The site on the outer-membrane lipoprotein LolB from Methylophilaceae poses a problem of mixed chemistry. Its strands and adjoining loops place positively charged arginine and lysine among small polar and hydrophobic residues, so a binder must cover nonpolar surface while accommodating charge and exposed backbone.

Target sequence: MSQARFTLALTLGLALLSGCTTLPVTPVASSSAPASVYAEHLAKQAQLSDFHLQGRIAVQNGQRGFSARSDWQHAGVTDQISLYSPLGSQVAEIAADPSQVSLRTQDGKLYQAADAESLTEQTLGWRLPLRGLSDWVLGRPADSAVTLSRWDDMGRLLQLQQDGWDIVYSEYLQVDGYQLPQRITLRNAQLTIKLISSQWKISPQNTGITP

Starting design, a 65-residue minibinder with three helices: DEEEEEEEMKEAYKLAKELLKEVKNEEDMNKIYKKYFDGMDEGEEIIFDILQAFQYLFYLKFYKQ

Computed backbone of the complex, before any changes:
Amino acid sequence: MSQARFTLALTLGLALLSGCTTLPVTPVASSSAPASVYAEHLAKQAQLSDFHLQGRIAVQNGQRGFSARSDWQHAGVTDQISLYSPLGSQVAEIAADPSQVSLRTQDGKLYQAADAESLTEQTLGWRLPLRGLSDWVLGRPADSAVTLSRWDDMGRLLQLQQDGWDIVYSEYLQVDGYQLPQRITLRNAQLTIKLISSQWKISPQNTGITP
Amino acid sequence: DEEEEEEEMKEAYKLAKELLKEVKNEEDMNKIYKKYFDGMDEGEEIIFDILQAFQYLFYLKFYKQ
């Protein structure tokens, strides 16, 4: 028993030494878990698809900012996002499917575009990366190429670089046995988005059903 | 919780009103917003609520005619 545990520790030590040969100042403490732990975590997060997320979004483009409370319902290939004033009145509603995105303002005006980035830039002044965001808020990469990922000792994402975004995960919470991001910062060259997740409702697909 | 959110928003409005006293135009508002936004990475949820209330009060004061 003790020899098997000692052998396992030596194997982990060799992996850490390989990491230390790359750079003088490395945040090695953040990557104490093997990639297999990360892969197991991602496999668990892949069970999540539909969700209802209530939270807060704040955006800064260097000159202007935008803040709202949000209510986001993601179901299949569709998204419904409602944005609220501090007094609780709805200031915008975004509806998206694979063919188009629409936004309705408080005064009843309707705007439409092929994608959420162009629509939100036109109407709100900043680009919402909705296509990737539905995966990123669940603590997992989207389907495109990943240029950097870092995770904690539970395999939960700490940092992800994908689609031109640098995404930092600073807090997690537990919902129905899943670890979900509570605080996310997304940055690109022009924009910083900060998200706070307040309440989740999730529908895991793999609930003990036979294959 | 509704009661807890009301208390948080009440405190956020109080500070947002104080910040708004130093605002003469949109440029002033944007500078203050950016200052508090940049601190939010280690800040509490209250900072987010302050920013939201601050922008809302700015809109009411300078946009409403």

All structures were computed, and every statement about binding is a prediction from a modeled interface, not a measurement. Each candidate made changes to the reference, the best binder so far.

## Candidate 1: positions 30, 40 and 48

N30H, M40W and F48D were predicted to weaken binding greatly. In the reference, helix 3's Phe48 had covered target Arg56, Ala58 and Ile196, while helix 2's Asn30 and Met40 met target Gln63 and Lys194, respectively. Putting a charge on that largely nonpolar patch was plausibly costly, but the variant could not be placed reliably.

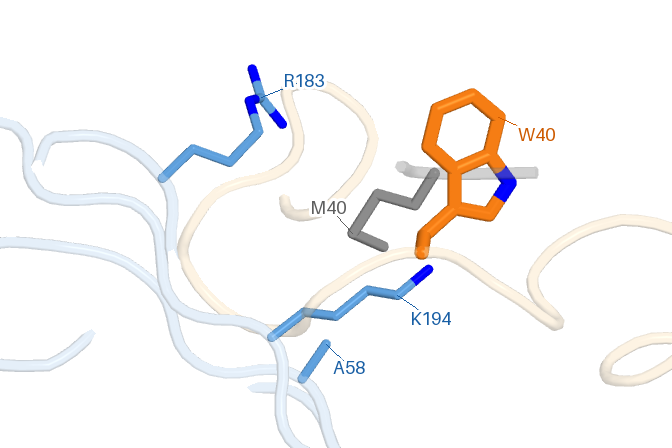
M40W, overlaid on the earlier pose near target Ala58, Arg183 and Lys194, with the old side chain gray, the new orange and target residues blue. In every panel, a dashed line is a polar contact in that particular model; a bond that most other predictions lack is treated as absent in the text.

## Candidate 2: positions 40, 49 and 52

M40A, D49G and Q52M lowered predicted binding. On helix 3, Met52 added contact with target Arg56 and Arg69, but Gly49 gave up aspartate's salt bridges to both, a likely cost. Ala40 only grazed target Lys194.

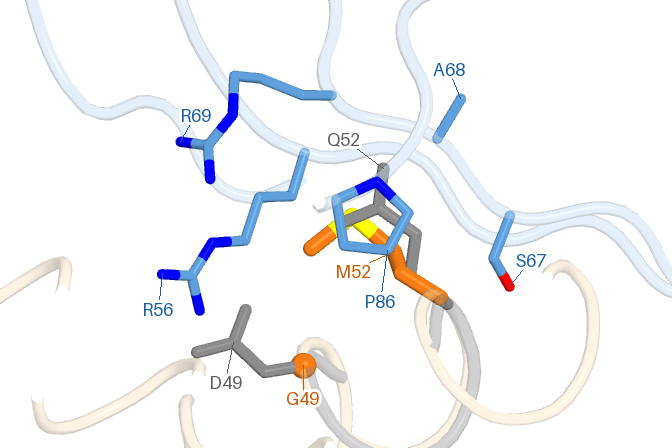
Q52M and D49G near target Arg56, Ser67 and Arg69, with the old binder overlaid on the new pose.

## Candidate 3: positions 9 and 37

With M9F and F37M, binding was predicted to weaken. Phe9 on helix 1 added target Arg69 to its contact with Pro86, and Met37 on helix 2 kept phenylalanine's partners, including target Ala58, Thr192 and Lys194. The contacts did not explain the decline.

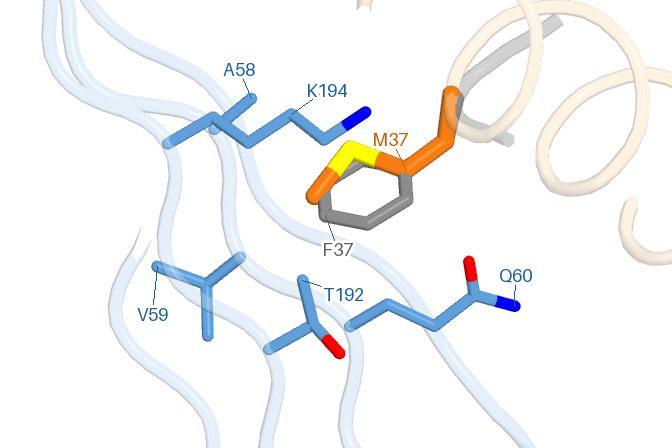
F37M beside target Ala58, Gln60, Thr192 and Lys194.

## Candidate 4: positions 40 and 55

M40Q and Q55T were expected to weaken binding. Gln55 on helix 3 had hydrogen-bonded to the backbone of target Gly65 and Ser67, which threonine was probably too short to reach. The pose shifted, Gln40 made little contact, and binder Asp41 lost its salt bridge to target Lys194.

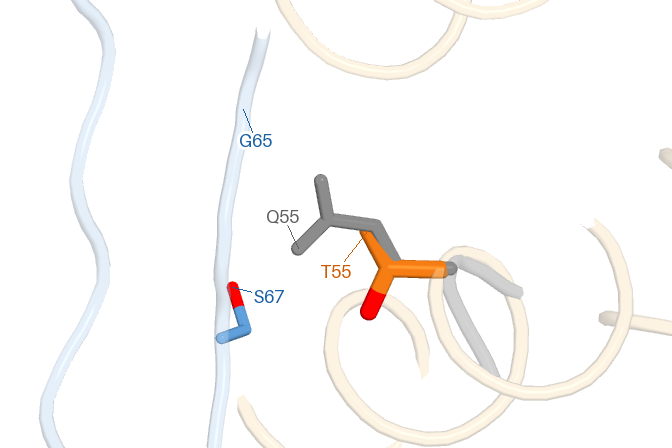
Q55T near target Gly65 and Ser67, with the old binder overlaid on the new pose.

## Candidate 5: positions 51 and 56

Predicted binding fell with L51Q and Y56D, both on helix 3. Binder Tyr56 had rested against target Pro86 and Leu87, whereas aspartate reached only the proline, suggesting a poor match for this hydrophobic loop. Position 51 remained marginal.

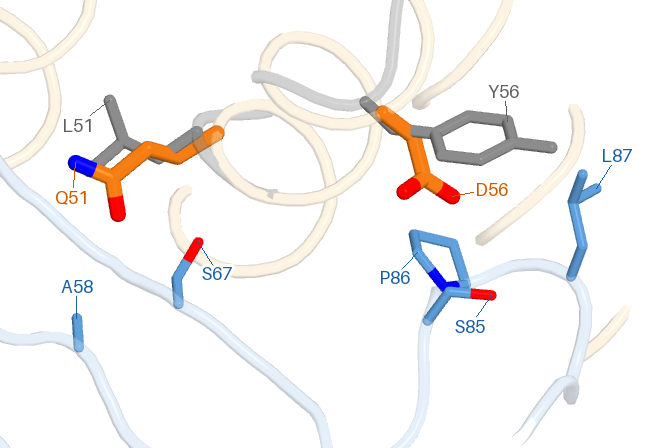
Y56D and L51Q near target Ser67, Pro86 and Leu87.

## Candidate 6: positions 41 and 52

D41E and Q52I were predicted to strengthen binding, and both were carried forward. Ile52 exchanged a hydrogen bond to the backbone of target Tyr84 for added contact with Arg56 and Arg69. Its branched side chain may have suited their aliphatic stems, although methionine had reached the same residues in a weaker candidate. Glu41, in a binder loop, kept the salt bridge to target Arg187 but lost that to Lys194.

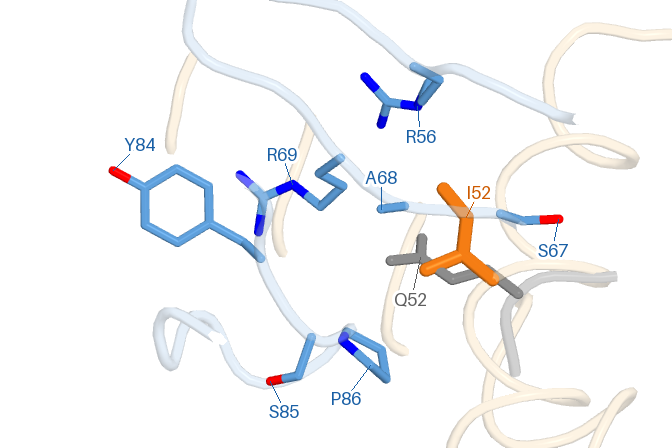
Q52I among target Arg56, Ser67, Ala68, Arg69 and Pro86.

## Candidate 7: positions 41 and 48

E41K and F48S weakened modeled binding. Lys41 lost the salt bridge to target Arg187, as expected for like charges. Ser48 touched only target Arg56, leaving the surface around Ala58 and Ile196 without its ring. Either loss could have mattered.

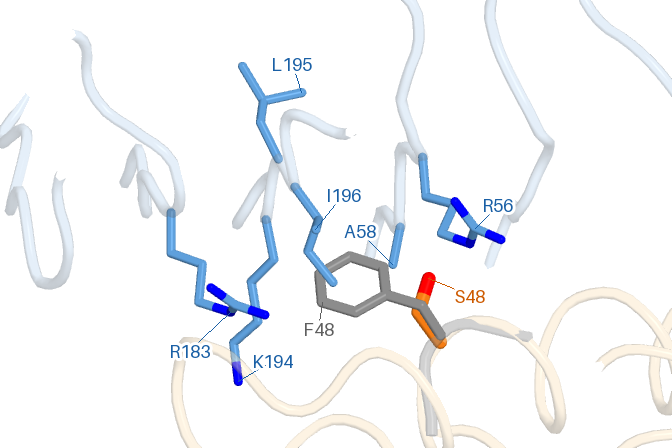
F48S facing target Arg56, Ala58, Lys194 and Ile196.

## Candidate 8: positions 33, 40 and 41

Y33F, M40A and E41D raised predicted binding, giving a new reference. Phe33 on helix 2 gave up tyrosine's hydrogen bonds and lay against target Gly65, Phe66 and Ser67. The backbones of binder Leu51 and Ile52 now bonded to Ser67, perhaps compensating. Ala40 gained a backbone hydrogen bond to target Arg183, and the restored Asp41 paired with Lys194 instead of Arg187.

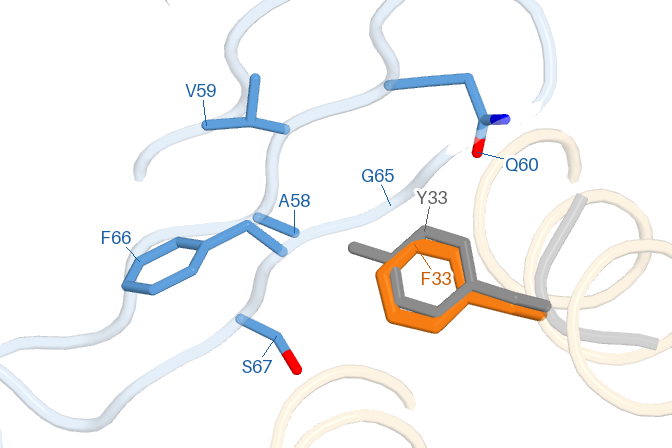
Y33F beside target Val59, Gly65, Phe66 and Ser67.

## Candidate 9: positions 34 and 53

K34Y and A53V were predicted to weaken binding. Tyr34 on helix 2 met target Gln60 as lysine had, and Val53 on helix 3 engaged target Pro86 more fully. These contacts offered no clear cause.

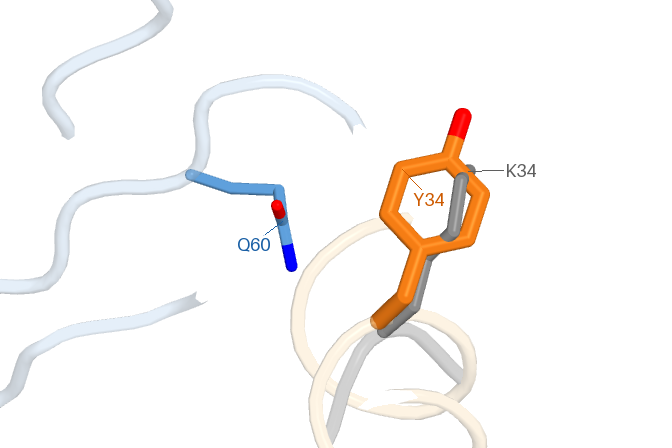
K34Y next to target Gln60.

## Candidate 10: positions 5, 48 and 55

E5Q, F48P and Q55N reduced expected binding. Pro48 retained only target Ile196 and may have distorted helix 3. Gln5 on helix 1 lost glutamate's salt bridge to target Arg56, and the shorter Asn55 no longer bonded to target Gly65.

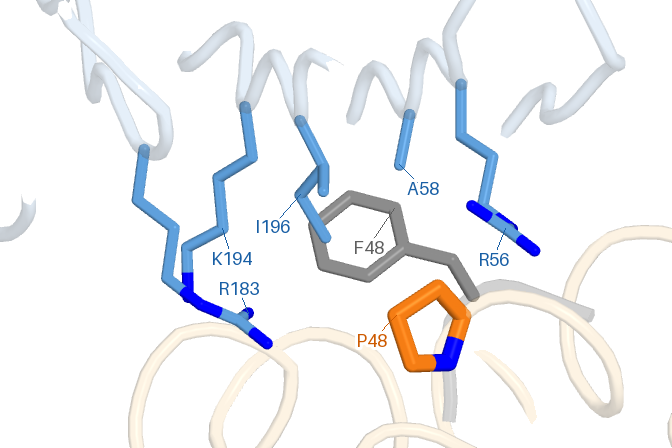
F48P near target Arg56, Ala58, Lys194 and Ile196.

## Candidate 11: positions 13 and 48

Y13F and F48Y were predicted to strengthen binding and entered the reference. On helix 1, Phe13 settled against target Pro86 and Leu87, which tyrosine had only brushed in the preceding reference. Tyr48 kept the ring's contacts and added target Leu195. Better nonpolar coverage at either site could account for the gain.

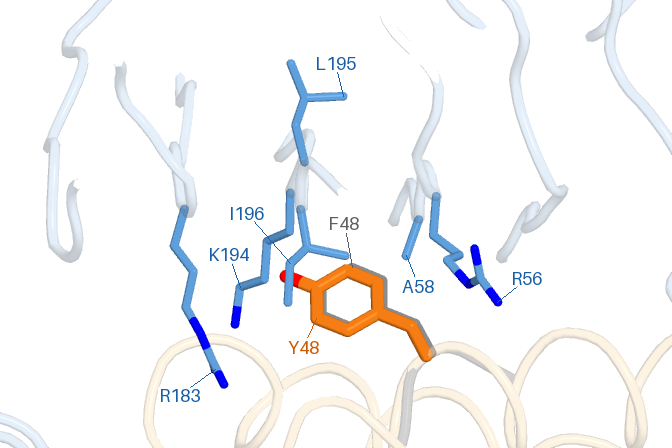
F48Y against target Arg56, Ala58, Lys194, Leu195 and Ile196.

## Candidate 12: positions 8 and 44

Modeled binding strengthened with E8M and E44P, and both were kept. Position 8 on helix 1 had no lasting target contact before or after, and loop position 44 still only skimmed target Arg183. Binder Glu5 gained a hydrogen bond to target Ser198. Proline may have stiffened the loop, but the changed residues' contacts gave no explanation.

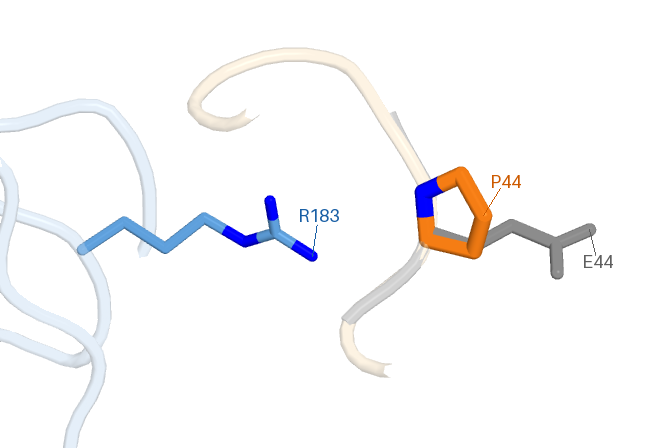
E44P near target Arg183.

## Candidate 13: positions 37 and 48

F37E and Y48F brought a large drop in predicted binding. Glu37 formed a salt bridge with target Lys194 but abandoned Ala58, Val59 and Thr192, while Phe48 lost target Leu195. Since earlier references had tolerated Phe48, removing the ring at 37 was the likelier cause.

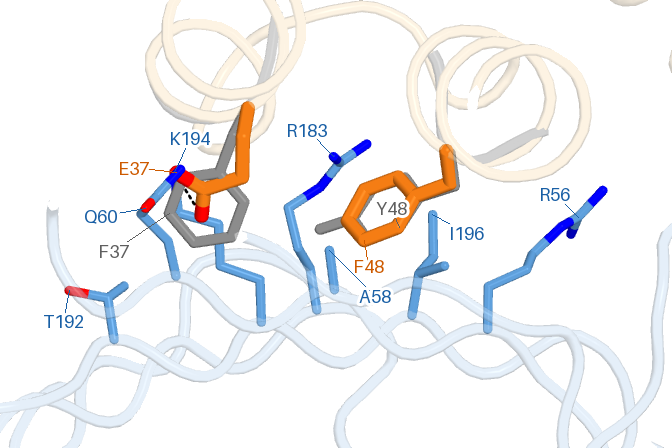
Y48F and F37E near target Ala58, Thr192, Lys194 and Ile196.

## Candidate 14: positions 34 and 48

K34Q and Y48N were predicted to weaken binding sharply. Gln34 added a hydrogen bond to target Gln60, but the small, polar Asn48 lost target Ala58, Lys194 and Leu195. The lost coverage apparently outweighed the new bond.

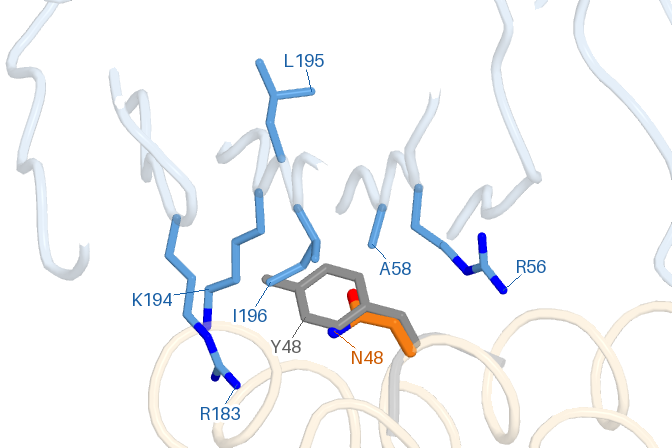
Y48N facing target Arg56, Ala58, Lys194 and Ile196.

## Candidate 15: positions 5, 48 and 49

With E5A, Y48V and D49Q, expected binding fell steeply. Val48, though hydrophobic, did not reach target Lys194 or Leu195. Neutral Gln49 lost the salt bridges to target Arg56 and Arg69, Ala5 disengaged, and helix 1 lost further contact with target Pro86 and Leu87. The individual costs could not be separated.

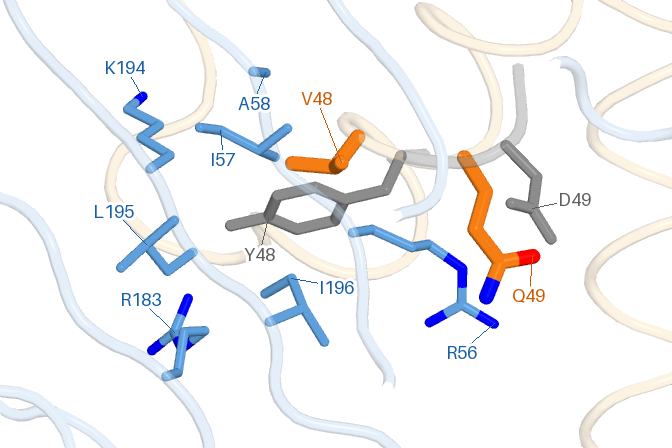
Y48V and D49Q near target Arg56, Ala58 and Ile196.

## Candidate 16: positions 5 and 37

E5M and F37Y were predicted to weaken binding. Tyr37 kept phenylalanine's contacts and added a hydrogen bond to the backbone of target Thr192. However, Met5 lost the bond to target Ser198, and binder Asp38 and Tyr48 lost contact with target Lys194 and Leu195, respectively, which may have offset it.

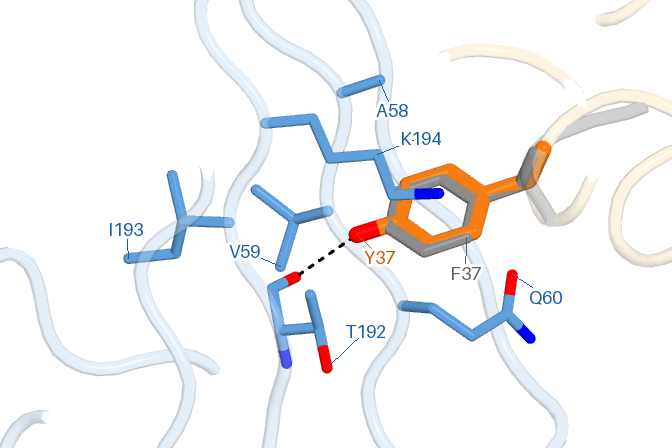
F37Y beside target Ala58, Gln60, Thr192 and Lys194.

## What the predictions favor

Candidate 12 was the best overall, predicted to bind far more strongly than the start, with a confidently modeled interface. It carried E8M, Y13F, Y33F, M40A, E44P, F48Y and Q52I.

Final sequence: DEEEEEEMMKEAFKLAKELLKEVKNEEDMNKIFKKYFDGADEGPEIIYDILIAFQYLFYLKFYKQ

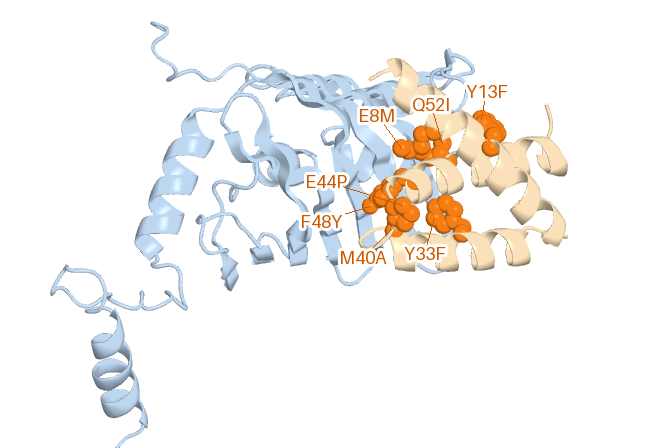
The final complex, with the target pale blue, the binder pale orange and side chains differing from the start as orange spheres.

Because changes came in groups, individual preferences remained inferences. The predictions favored aromatic rings at the center: binder Phe37 and Tyr48 over the target surface formed by Ala58, Thr192, Lys194 and Ile196. Hydrophobic Phe33 and Ile52 flanked target Ser67, while binder Phe13 and Tyr56 covered the target's Pro86–Leu87 loop.

The favored polar residues had specific partners: binder Asp49 with target Arg56 and Arg69, Asp41 with target Lys194, Glu5 with target Ser198, and the long Gln55 with the target backbone at Gly65 and Ser67. The predictions argued against small or charged residues at binder position 48, acids at 37 or 56, lysine at 41, shortening Gln55, neutralizing Asp49, and trading aromatic coverage for an extra polar contact.